# Reading a nanobody interface against a Vibrio quinol monooxygenase, one substitution at a time

The target is a putative quinol monooxygenase from Vibrio, and the binder is a nanobody (VHH) of 120 residues. Structures and binding effects here are all computed, and only experiments could confirm them.

Target sequence: MSNINIIATLHTSAFSKESVRTAMKTVESLSRLEDGCIKYDLYEISEEFKGLPSTGGDFLVIETWKDQESLDRHAKSEHFLNLVSKFNEEELKITVQIINKLK

Starting nanobody: EVQLAESGGGLVEPGGSLRLSCAASGRVSGIAFRGWGRQAPGKQRELVATIFIGGETIYVDSVKGRFTISRDNAKNTVYLQMNSLKPEDTAVYYCNALYEIDPRTYGVSWGQGTQVTVSS

In silico complex, binder last:
Amino acid sequence: MSNINIIATLHTSAFSKESVRTAMKTVESLSRLEDGCIKYDLYEISEEFKGLPSTGGDFLVIETWKDQESLDRHAKSEHFLNLVSKFNEEELKITVQIINKLK
Amino acid sequence: EVQLAESGGGLVEPGGSLRLSCAASGRVSGIAFRGWGRQAPGKQRELVATIFIGGETIYVDSVKGRFTISRDNAKNTVYLQMNSLKPEDTAVYYCNALYEIDPRTYGVSWGQGTQVTVSS
């Protein structure tokens, strides 16, 4: 069985960024405790390269899950549901990519 | 876009029942889950109940056994049956939907809210 690797990019507004930062630190801590969570690491996307073409976003999570069952449990977890229930789509958008290591 | 419209709120005595409805319109095919949250005066909005696309349901502990979320997919409508209501259930109830705004990008839409008041 192959691990599932995910990049989640969080898009915030100027007014919601700090609230999202605080909420995501909680989600990071709780997600790391889930059975089947191999990696859940939160990053802030740097503005130091201003002027380069932008993919957008303010935060990024690099995730690795043991299997689909573990990822499905995460998507139904109280901490994930609490996160998405605190914000509307203008305050938080999440872009999700499933990635595979090239063979 | 997804638009959400709640109805069914009102004033009820302790121990009474109410049924809330939430109709969705617009791009409903991209919805991953629907649910209900509530906000009491002076409190933060809290989760109440969620129904996932596959039909599984999740409730916050304070409403388990009293509230039931259900759906009618033909009408793009979710319901919240609220039984054995308590004064602590007094809040503005909002429905929500997690939906795909753009390919692989998700956000939550919220309705405008419906007031539920439980008082003797």

Numbering runs sequentially along each chain, so it won't match the usual antibody schemes.

The target site has three parts. A helical stretch offers Lys76, Glu78, Phe80, Leu81, Val84 and Ser85. A loop follows with Phe87, Asn88 and Glu89, then a strand running from Leu92 to Val96. It is a mix of greasy surface, scattered charges and exposed strand backbone.

In the starting model, the binder's Phe33 (CDR1), Leu47 (framework), and Phe52 and Ile58 (CDR2) all contact target Leu81. Binder Glu56 forms a salt bridge with target Lys76. CDR3 runs along the strand, with backbone hydrogen bonds from Arg104 to Val96, Tyr106 to Ile94 and Val108 to Glu89. Binder Trp110 covers Ser85 and Asn88.

Each candidate below is compared with the template, meaning the best design so far.

## p.Arg104Gly

Arg104 sits in CDR3. Its one listed contact is a backbone-to-backbone hydrogen bond with target Val96; the long charged side chain has no listed partner.

The predicted effect is positive, and Gly104 joins the template. The backbone hydrogen bond survives, and the binder's Tyr106 now also packs against Val96. Plausibly, the bulky charge was contributing little here.

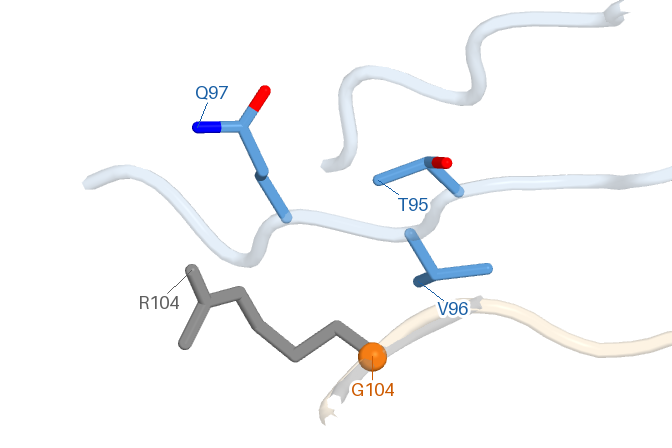
p.Arg104Gly, with the old side chain gray, the new residue orange and target residues Thr95, Val96 and Gln97 blue. Only one of the repeated predictions is pictured each time, with dashes for its possible hydrogen bonds; some don't hold up in repeat predictions, and the text doesn't count them.

## p.Tyr106Arg

Tyr106, also in CDR3, pairs with target Ile94 through backbone and lays its side chain on Val96.

The modelled interaction gets much weaker, so the template keeps tyrosine. Arg106 retains the backbone bond to Ile94 but not the contact with Val96. A likely factor is the positive charge, which is poorly suited to a nonpolar neighbor like valine.

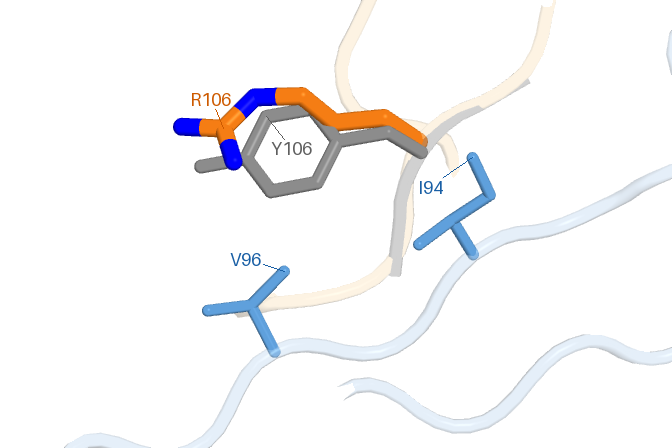
p.Tyr106Arg beside target residues Ile94 and Val96.

## p.Leu98Phe + p.Tyr99His

These are neighbors in CDR3. Leu98 has no steady contact with the target, while Tyr99 hydrogen-bonds to target Glu89 and packs on it.

This candidate brings a predicted gain, and both substitutions enter the template. Phe98 now reaches target Phe80 and Val84. His99 keeps the hydrogen bond to Glu89 without the packing. Elsewhere, the binder's Ile101 packs on Glu89 and Ser109 hydrogen-bonds to it. New aromatic contact with a greasy patch probably helps, though the pair was not separated.

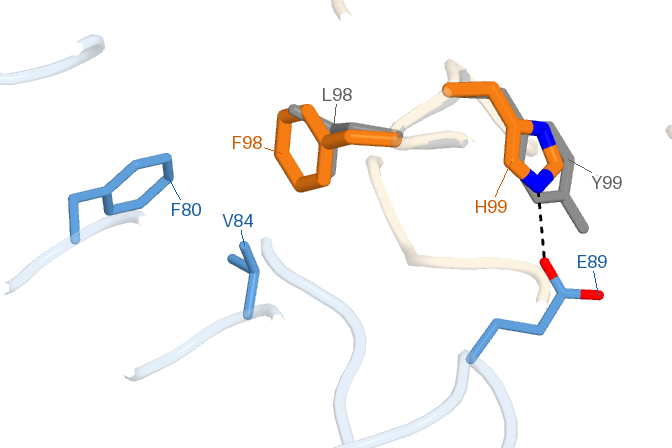
p.Leu98Phe and p.Tyr99His, shown with target residues Phe80, Val84 and Glu89.

## p.Phe33Ile + p.Thr50Trp + p.Thr105Arg

Three loops change at once. Phe33 (CDR1) packs on target Leu81 and Val84, Thr50 (CDR2) touches Leu81, and Thr105 (CDR3) packs on Lys93 and hydrogen-bonds to Thr95.

By the model, this version is far less likely to bind, and the template stands. The prediction doesn't settle on a trustworthy placement for the complex, so there are no new contacts to interpret. One possible contributor is Arg105, which would put a positive charge near target Lys93.

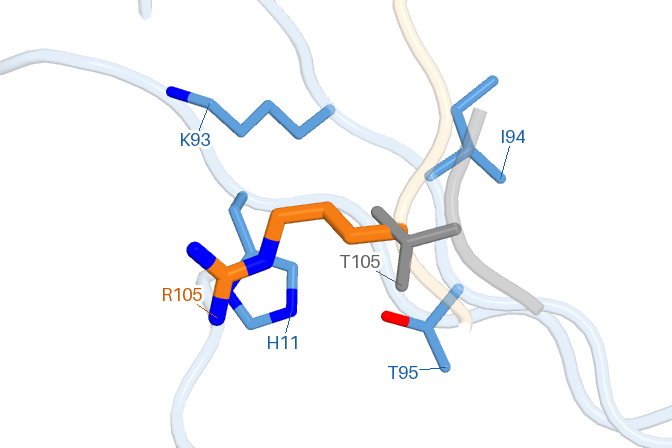
p.Thr105Arg, drawn with target residues His11, Lys93, Ile94 and Thr95.

## p.Phe33Tyr + p.Thr50Leu + p.Phe52Ile

Phe33 and Thr50 have the contacts just described. Phe52, in CDR2, packs on both Lys76 and Leu81 of the target.

There is a large predicted loss, and nothing is carried forward. Tyr33 holds Leu81 but not Val84, Leu50 still touches Leu81, and Ile52 keeps only Lys76. Thr105 gains packing on Thr95. The smaller, non-aromatic Ile52 may cover Leu81 poorly, but three changes came together and the blame can't be divided.

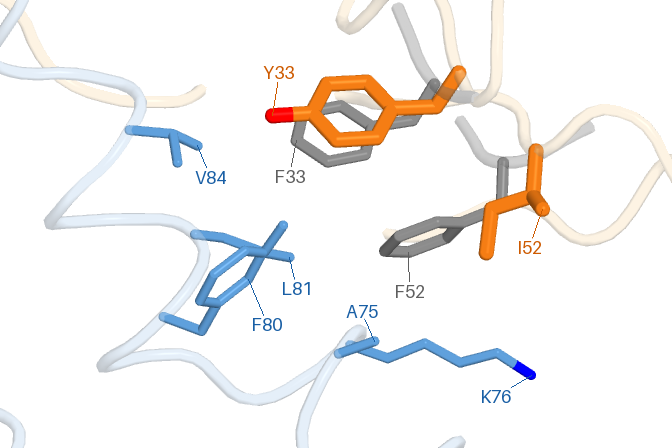
p.Phe33Tyr and p.Phe52Ile against target residues Ala75, Lys76, Phe80, Leu81 and Val84.

## p.Phe52Tyr + p.Phe98Leu + p.Gly104Leu

Phe52 covers target Lys76 and Leu81, Phe98 covers Phe80 and Val84, and Gly104 bonds to Val96 through backbone only.

The predicted effect is strongly negative, leaving the template as it was. Tyr52 keeps both of its contacts and Leu104 keeps its backbone bond, but Leu98 has no steady partner. Thr50 also loses Leu81, while Thr105 gains Thr95. Losing the aromatic at 98 is a reasonable suspect, not a proven one.

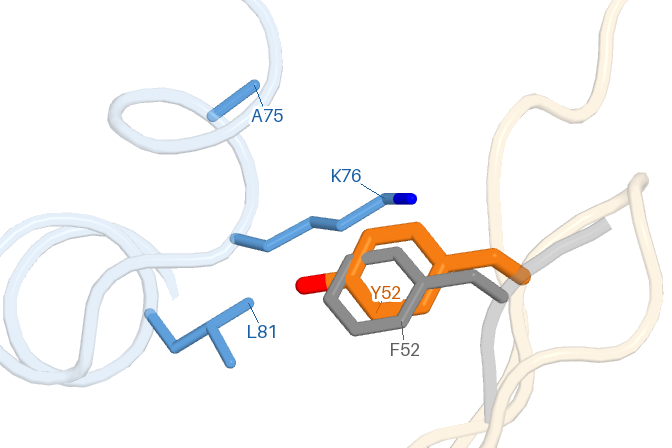
p.Phe52Tyr near target residues Ala75, Lys76 and Leu81.

## p.Val108Thr

Val108, late in CDR3, packs on target Val84 and shares a backbone-to-backbone hydrogen bond with Glu89.

The model sees essentially no difference, so valine stays in the template. Thr108 retains the backbone bond to Glu89 and swaps the packing for a side-chain hydrogen bond to the backbone of Val84. The two residues are close in size, which may be why the exchange is so well tolerated.

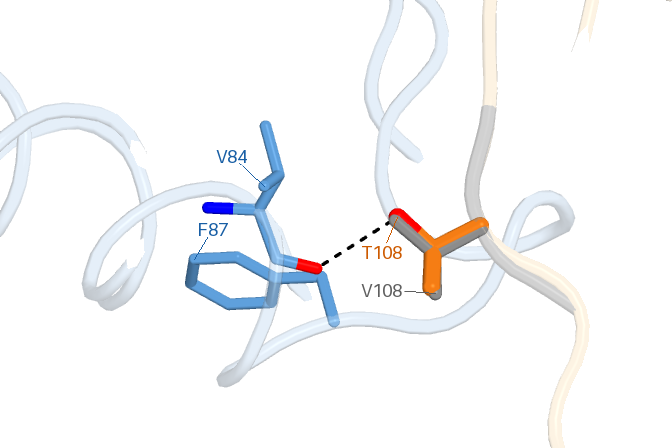
p.Val108Thr with target residues Val84 and Phe87.

## p.Gly30Ser + p.Ile58Phe + p.Ile101Val

Gly30 (CDR1) has no steady target contact. Ile58 (CDR2) packs on Lys76 and Leu81, and Ile101 (CDR3) on Glu89 and Lys93.

The modelled interaction gets stronger, and all three substitutions are adopted. Phe58 keeps Leu81 and trades Lys76 for Glu78. Val101 holds the same two partners, Ser30 still touches nothing steadily, and binder Phe33 now reaches target Phe80. The larger aromatic at 58 may account for some of the gain, but the trio was never split.

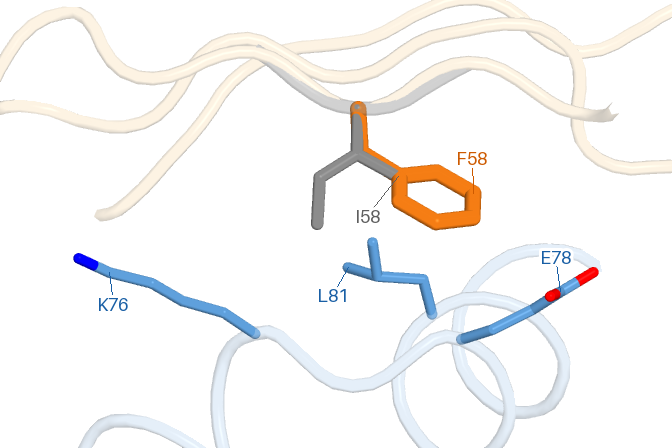
p.Ile58Phe, with target residues Lys76, Glu78 and Leu81.

## p.Phe58Leu + p.Phe98Tyr + p.Ser109Arg

In the template, Phe58 packs on target Glu78 and Leu81, Phe98 on Phe80 and Val84, and Ser109 hydrogen-bonds to Glu89.

This one shows a predicted loss, and the template holds. Leu58 and Tyr98 keep their partners, and Arg109 even forms a salt bridge with Glu89. Other contacts vanish, though: Phe33 with Phe80, Arg45 with the backbone of Ser85, and Leu47 with Leu81. An added salt bridge evidently doesn't guarantee a better prediction, and the contacts don't show which change is at fault.

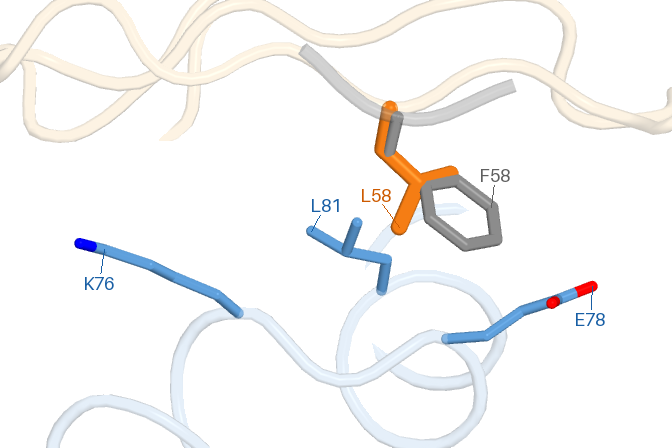
p.Phe58Leu alongside target residues Lys76, Glu78 and Leu81.

## p.Phe52Leu

Here Phe52 changes alone, starting from its contacts with target Lys76 and Leu81.

The model makes this candidate much less likely to bind, so phenylalanine remains. Leu52 touches Lys76 but no longer Leu81. Phe33 and Phe98 both lose Phe80, and Arg45 loses its bond to the Ser85 backbone; Leu47 gains Ser85 and Thr105 gains Thr95. Leucine is smaller and lacks the aromatic ring, which probably leaves Leu81 less well covered.

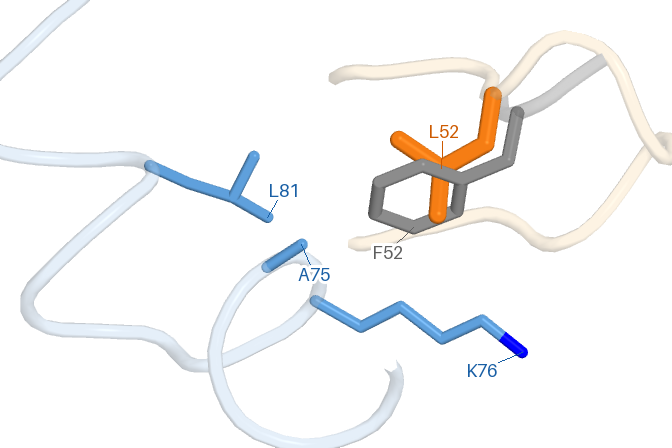
p.Phe52Leu next to target residues Ala75, Lys76 and Leu81.

## p.Phe52Leu + p.Phe58Met + p.Ser109Leu

The same change returns with two companions: Phe58, which packs on Glu78 and Leu81, and Ser109, which hydrogen-bonds to Glu89.

Again the predicted loss is large, and none of it is kept. Leu52 touches only Lys76, Met58 only Leu81, and Leu109 packs on Glu89 without the hydrogen bond. Phe33, Arg45 and Thr50 lose contacts with Phe80, Ser85 and Leu81, while Thr105 gains Thr95. Since p.Phe52Leu does great predicted harm alone, it likely explains much of this; the other two remain unresolved.

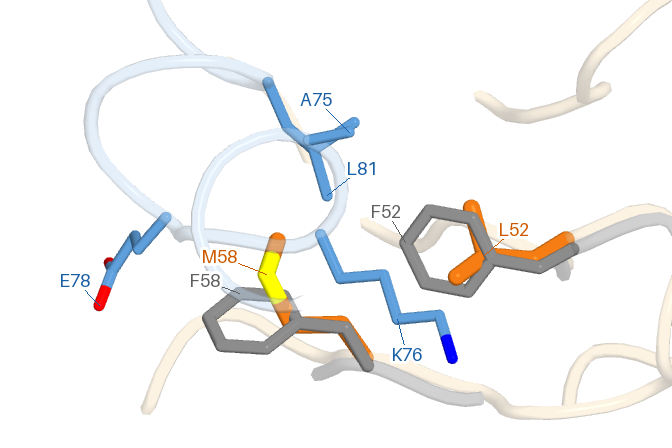
p.Phe52Leu and p.Phe58Met, with target residues Ala75, Lys76, Glu78 and Leu81.

## p.Glu56Asp + p.Tyr106Phe + p.Val108Thr

Glu56 (CDR2) forms the salt bridge with target Lys76. Tyr106 bonds to the Ile94 backbone and packs on Val96, and Val108 touches Val84 and Glu89.

Predicted binding is practically unchanged, and the template is retained. Asp56 preserves the salt bridge. Phe106 keeps the backbone bond but not the packing on Val96, and Thr108 again bonds to the Val84 backbone. Thr105 adds Thr95. Each substitution is chemically mild, keeping charge, aromaticity or approximate size.

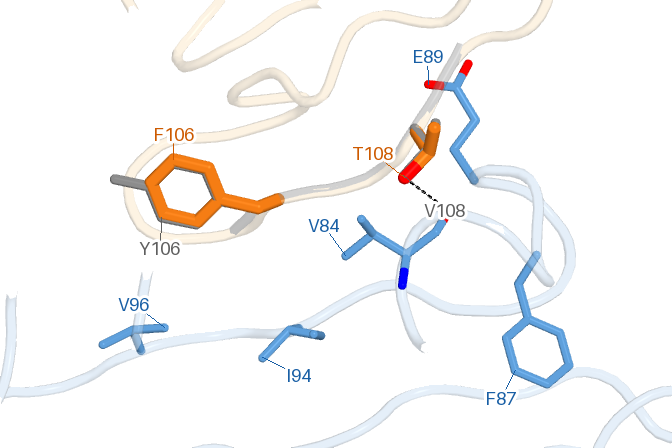
p.Tyr106Phe and p.Val108Thr around target residues Val84, Phe87, Glu89, Ile94 and Val96.

## p.Gly104Thr + p.Thr105Gln

Gly104 pairs with the Val96 backbone. Thr105 packs on target Lys93 and hydrogen-bonds to Thr95.

The predicted effect is negative, so both originals stay. Thr104 now bonds through its backbone to Thr95 instead of Val96. Gln105 still packs on Lys93 but hydrogen-bonds to target His11, and Tyr106 loses Val96. The bulkier side chains may disturb the pairing along the strand, though the two can't be told apart.

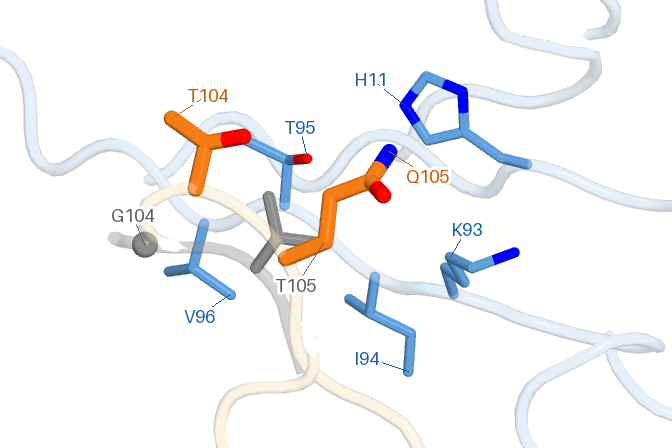
p.Gly104Thr and p.Thr105Gln among target residues His11, Lys93, Ile94, Thr95 and Val96.

## p.Phe98Asn + p.Thr105Ile

Phe98 rests on target Phe80 and Val84; Thr105 has the Lys93 and Thr95 contacts already noted.

The modelled interaction becomes far weaker, and the template survives intact. Asn98 finds no steady partner, and Ile105 keeps Lys93 but loses the hydrogen bond to Thr95, as its side chain is nonpolar. Phe33, Gly104 and Tyr106 also lose contacts with Phe80, Val96 and Val96 respectively. Polar asparagine is a poor match for the greasy patch, but the shares are unknown.

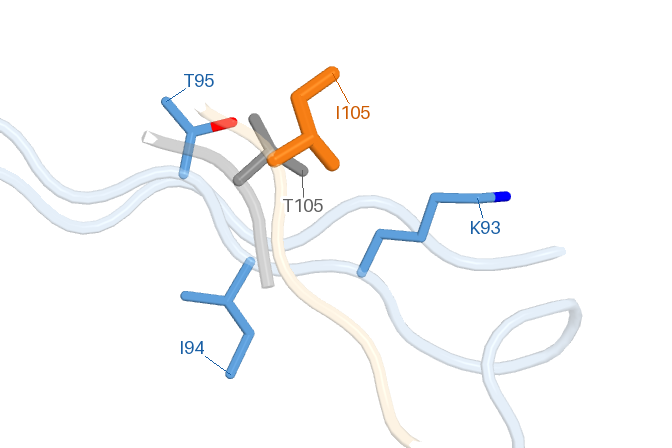
p.Thr105Ile with target residues Lys93, Ile94 and Thr95.

## p.Phe33Lys + p.Phe58Trp

Phe33 now packs on target Phe80, Leu81 and Val84, and Phe58 on Glu78 and Leu81.

By the model, this candidate is less likely to bind, and neither change is kept. Lys33 touches only Leu81, while Trp58 holds both of its partners. Arg45 and Thr50 lose Ser85 and Leu81; Leu47 gains Ser85 and Thr105 gains Thr95. A charged lysine in a nonpolar pocket of contacts is the likelier problem, but it wasn't tested alone.

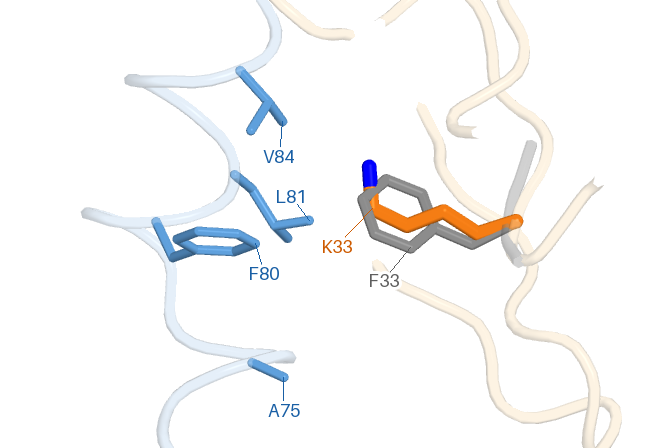
p.Phe33Lys facing target residues Ala75, Phe80, Leu81 and Val84.

## p.Thr50Leu + p.Phe58His + p.Ser109Asn

Thr50 touches target Leu81, Phe58 packs on Glu78 and Leu81, and Ser109 hydrogen-bonds to Glu89.

The result is a predicted loss, with the template unchanged. Leu50 and His58 both touch Leu81, but His58 drops Glu78 and Asn109 has only marginal contact with Glu89. Phe33, Arg45 and Leu47 lose Phe80, Ser85 and Leu81. Histidine is more polar than phenylalanine, which may suit Leu81 less; the contacts can't rank the three.

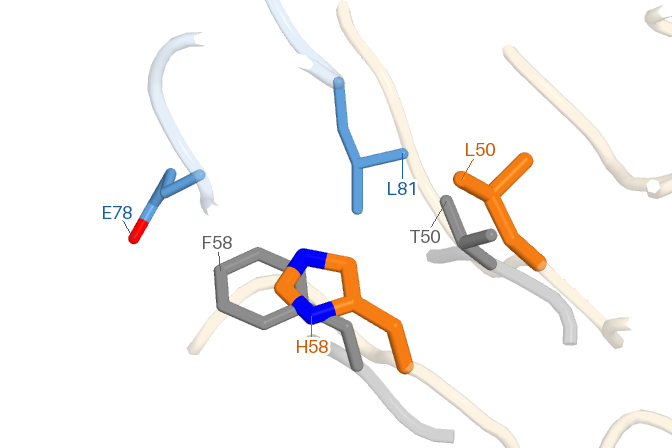
p.Thr50Leu and p.Phe58His near target residues Glu78 and Leu81.

## p.Glu56Asp + p.Val108Thr

Glu56 holds its salt bridge to Lys76, and Val108 its contacts with Val84 and Glu89.

Nothing moves appreciably in the prediction, and the template carries on. Asp56 keeps the salt bridge, and Thr108 keeps both the packing and the backbone bond. Conserved charge and similar size fit that outcome.

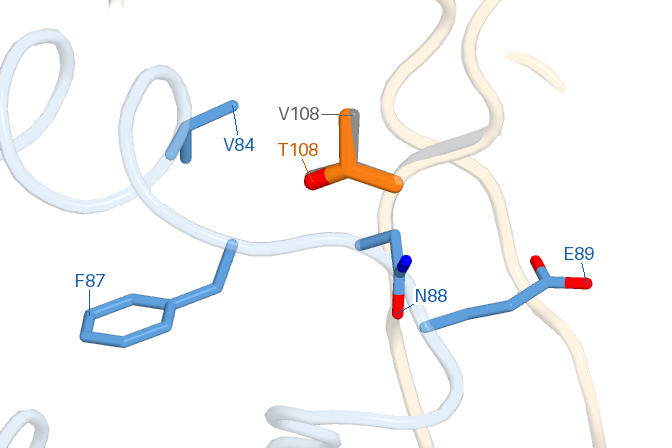
p.Val108Thr with target residues Val84, Phe87, Asn88 and Glu89.

## p.Phe98Ser

Phe98 is replaced alone, giving up an aromatic ring that packs on target Phe80 and Val84.

A predicted loss follows, and phenylalanine stays. Ser98 makes no steady contact with the target. It is small and polar, so it probably can't replace the greasy cover.

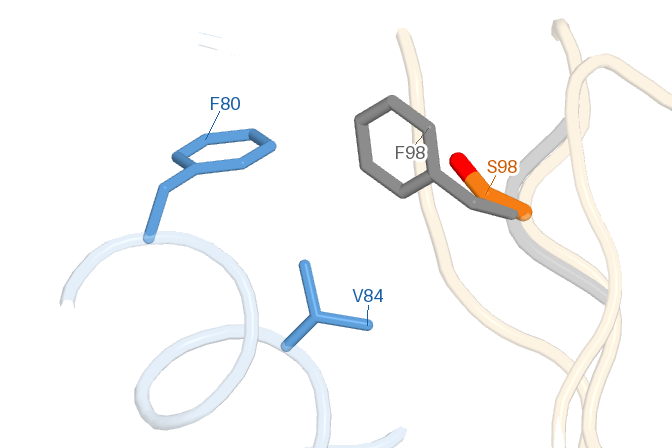
p.Phe98Ser beside target residues Phe80 and Val84.

## The final design

The overall best is the template after p.Ile58Phe and its two companions. It carries p.Gly30Ser, p.Ile58Phe, p.Leu98Phe, p.Tyr99His, p.Ile101Val and p.Arg104Gly, and its predicted binding is far better than the starting design's.

Final nanobody: EVQLAESGGGLVEPGGSLRLSCAASGRVSSIAFRGWGRQAPGKQRELVATIFIGGETFYVDSVKGRFTISRDNAKNTVYLQMNSLKPEDTAVYYCNAFHEVDPGTYGVSWGQGTQVTVSS

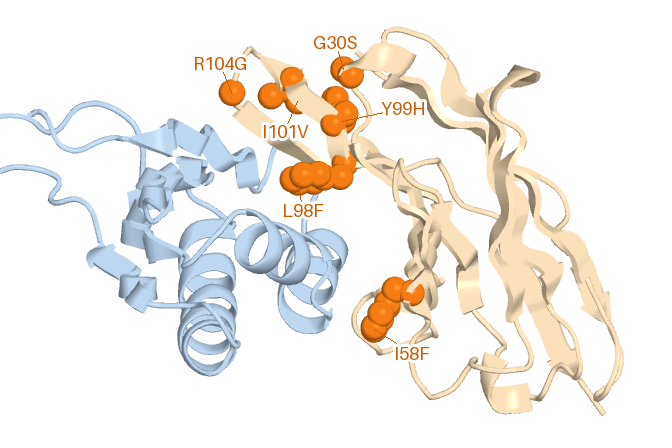
The whole final complex, target pale blue and binder pale orange, with side chains that differ from the start as orange spheres.

## What this target wants from a binder

The predictions favor aromatic cover over the helix. Phe52 has the clearest case: leucine alone is much worse, and combinations with isoleucine or tyrosine also fail. Phe98 is supported by the serine result. Phe33 and Phe58 look valuable too, but their replacements were only tested in company.

Along the strand, the predictions favor preserving backbone pairing. At 104, glycine beats arginine, and bulkier residues appear only in losing combinations. At 106, an aromatic looks suitable and arginine should be avoided. Thr105 is best left alone, with the caution that its alternatives were never isolated.

For the charges, an acid at 56 matches target Lys76, and glutamate or aspartate seems to serve. His99 and Ser109 both hydrogen-bond to Glu89; swapping Ser109 for arginine, leucine or asparagine accompanied losses, though never alone. Position 108 is forgiving, accepting valine or threonine.

In short, the model favors aromatics over Phe80, Leu81 and Val84, an acid for Lys76, and a slim, uncharged residue at 104. It gives little encouragement to trimming the aromatics or putting positive charge at 106.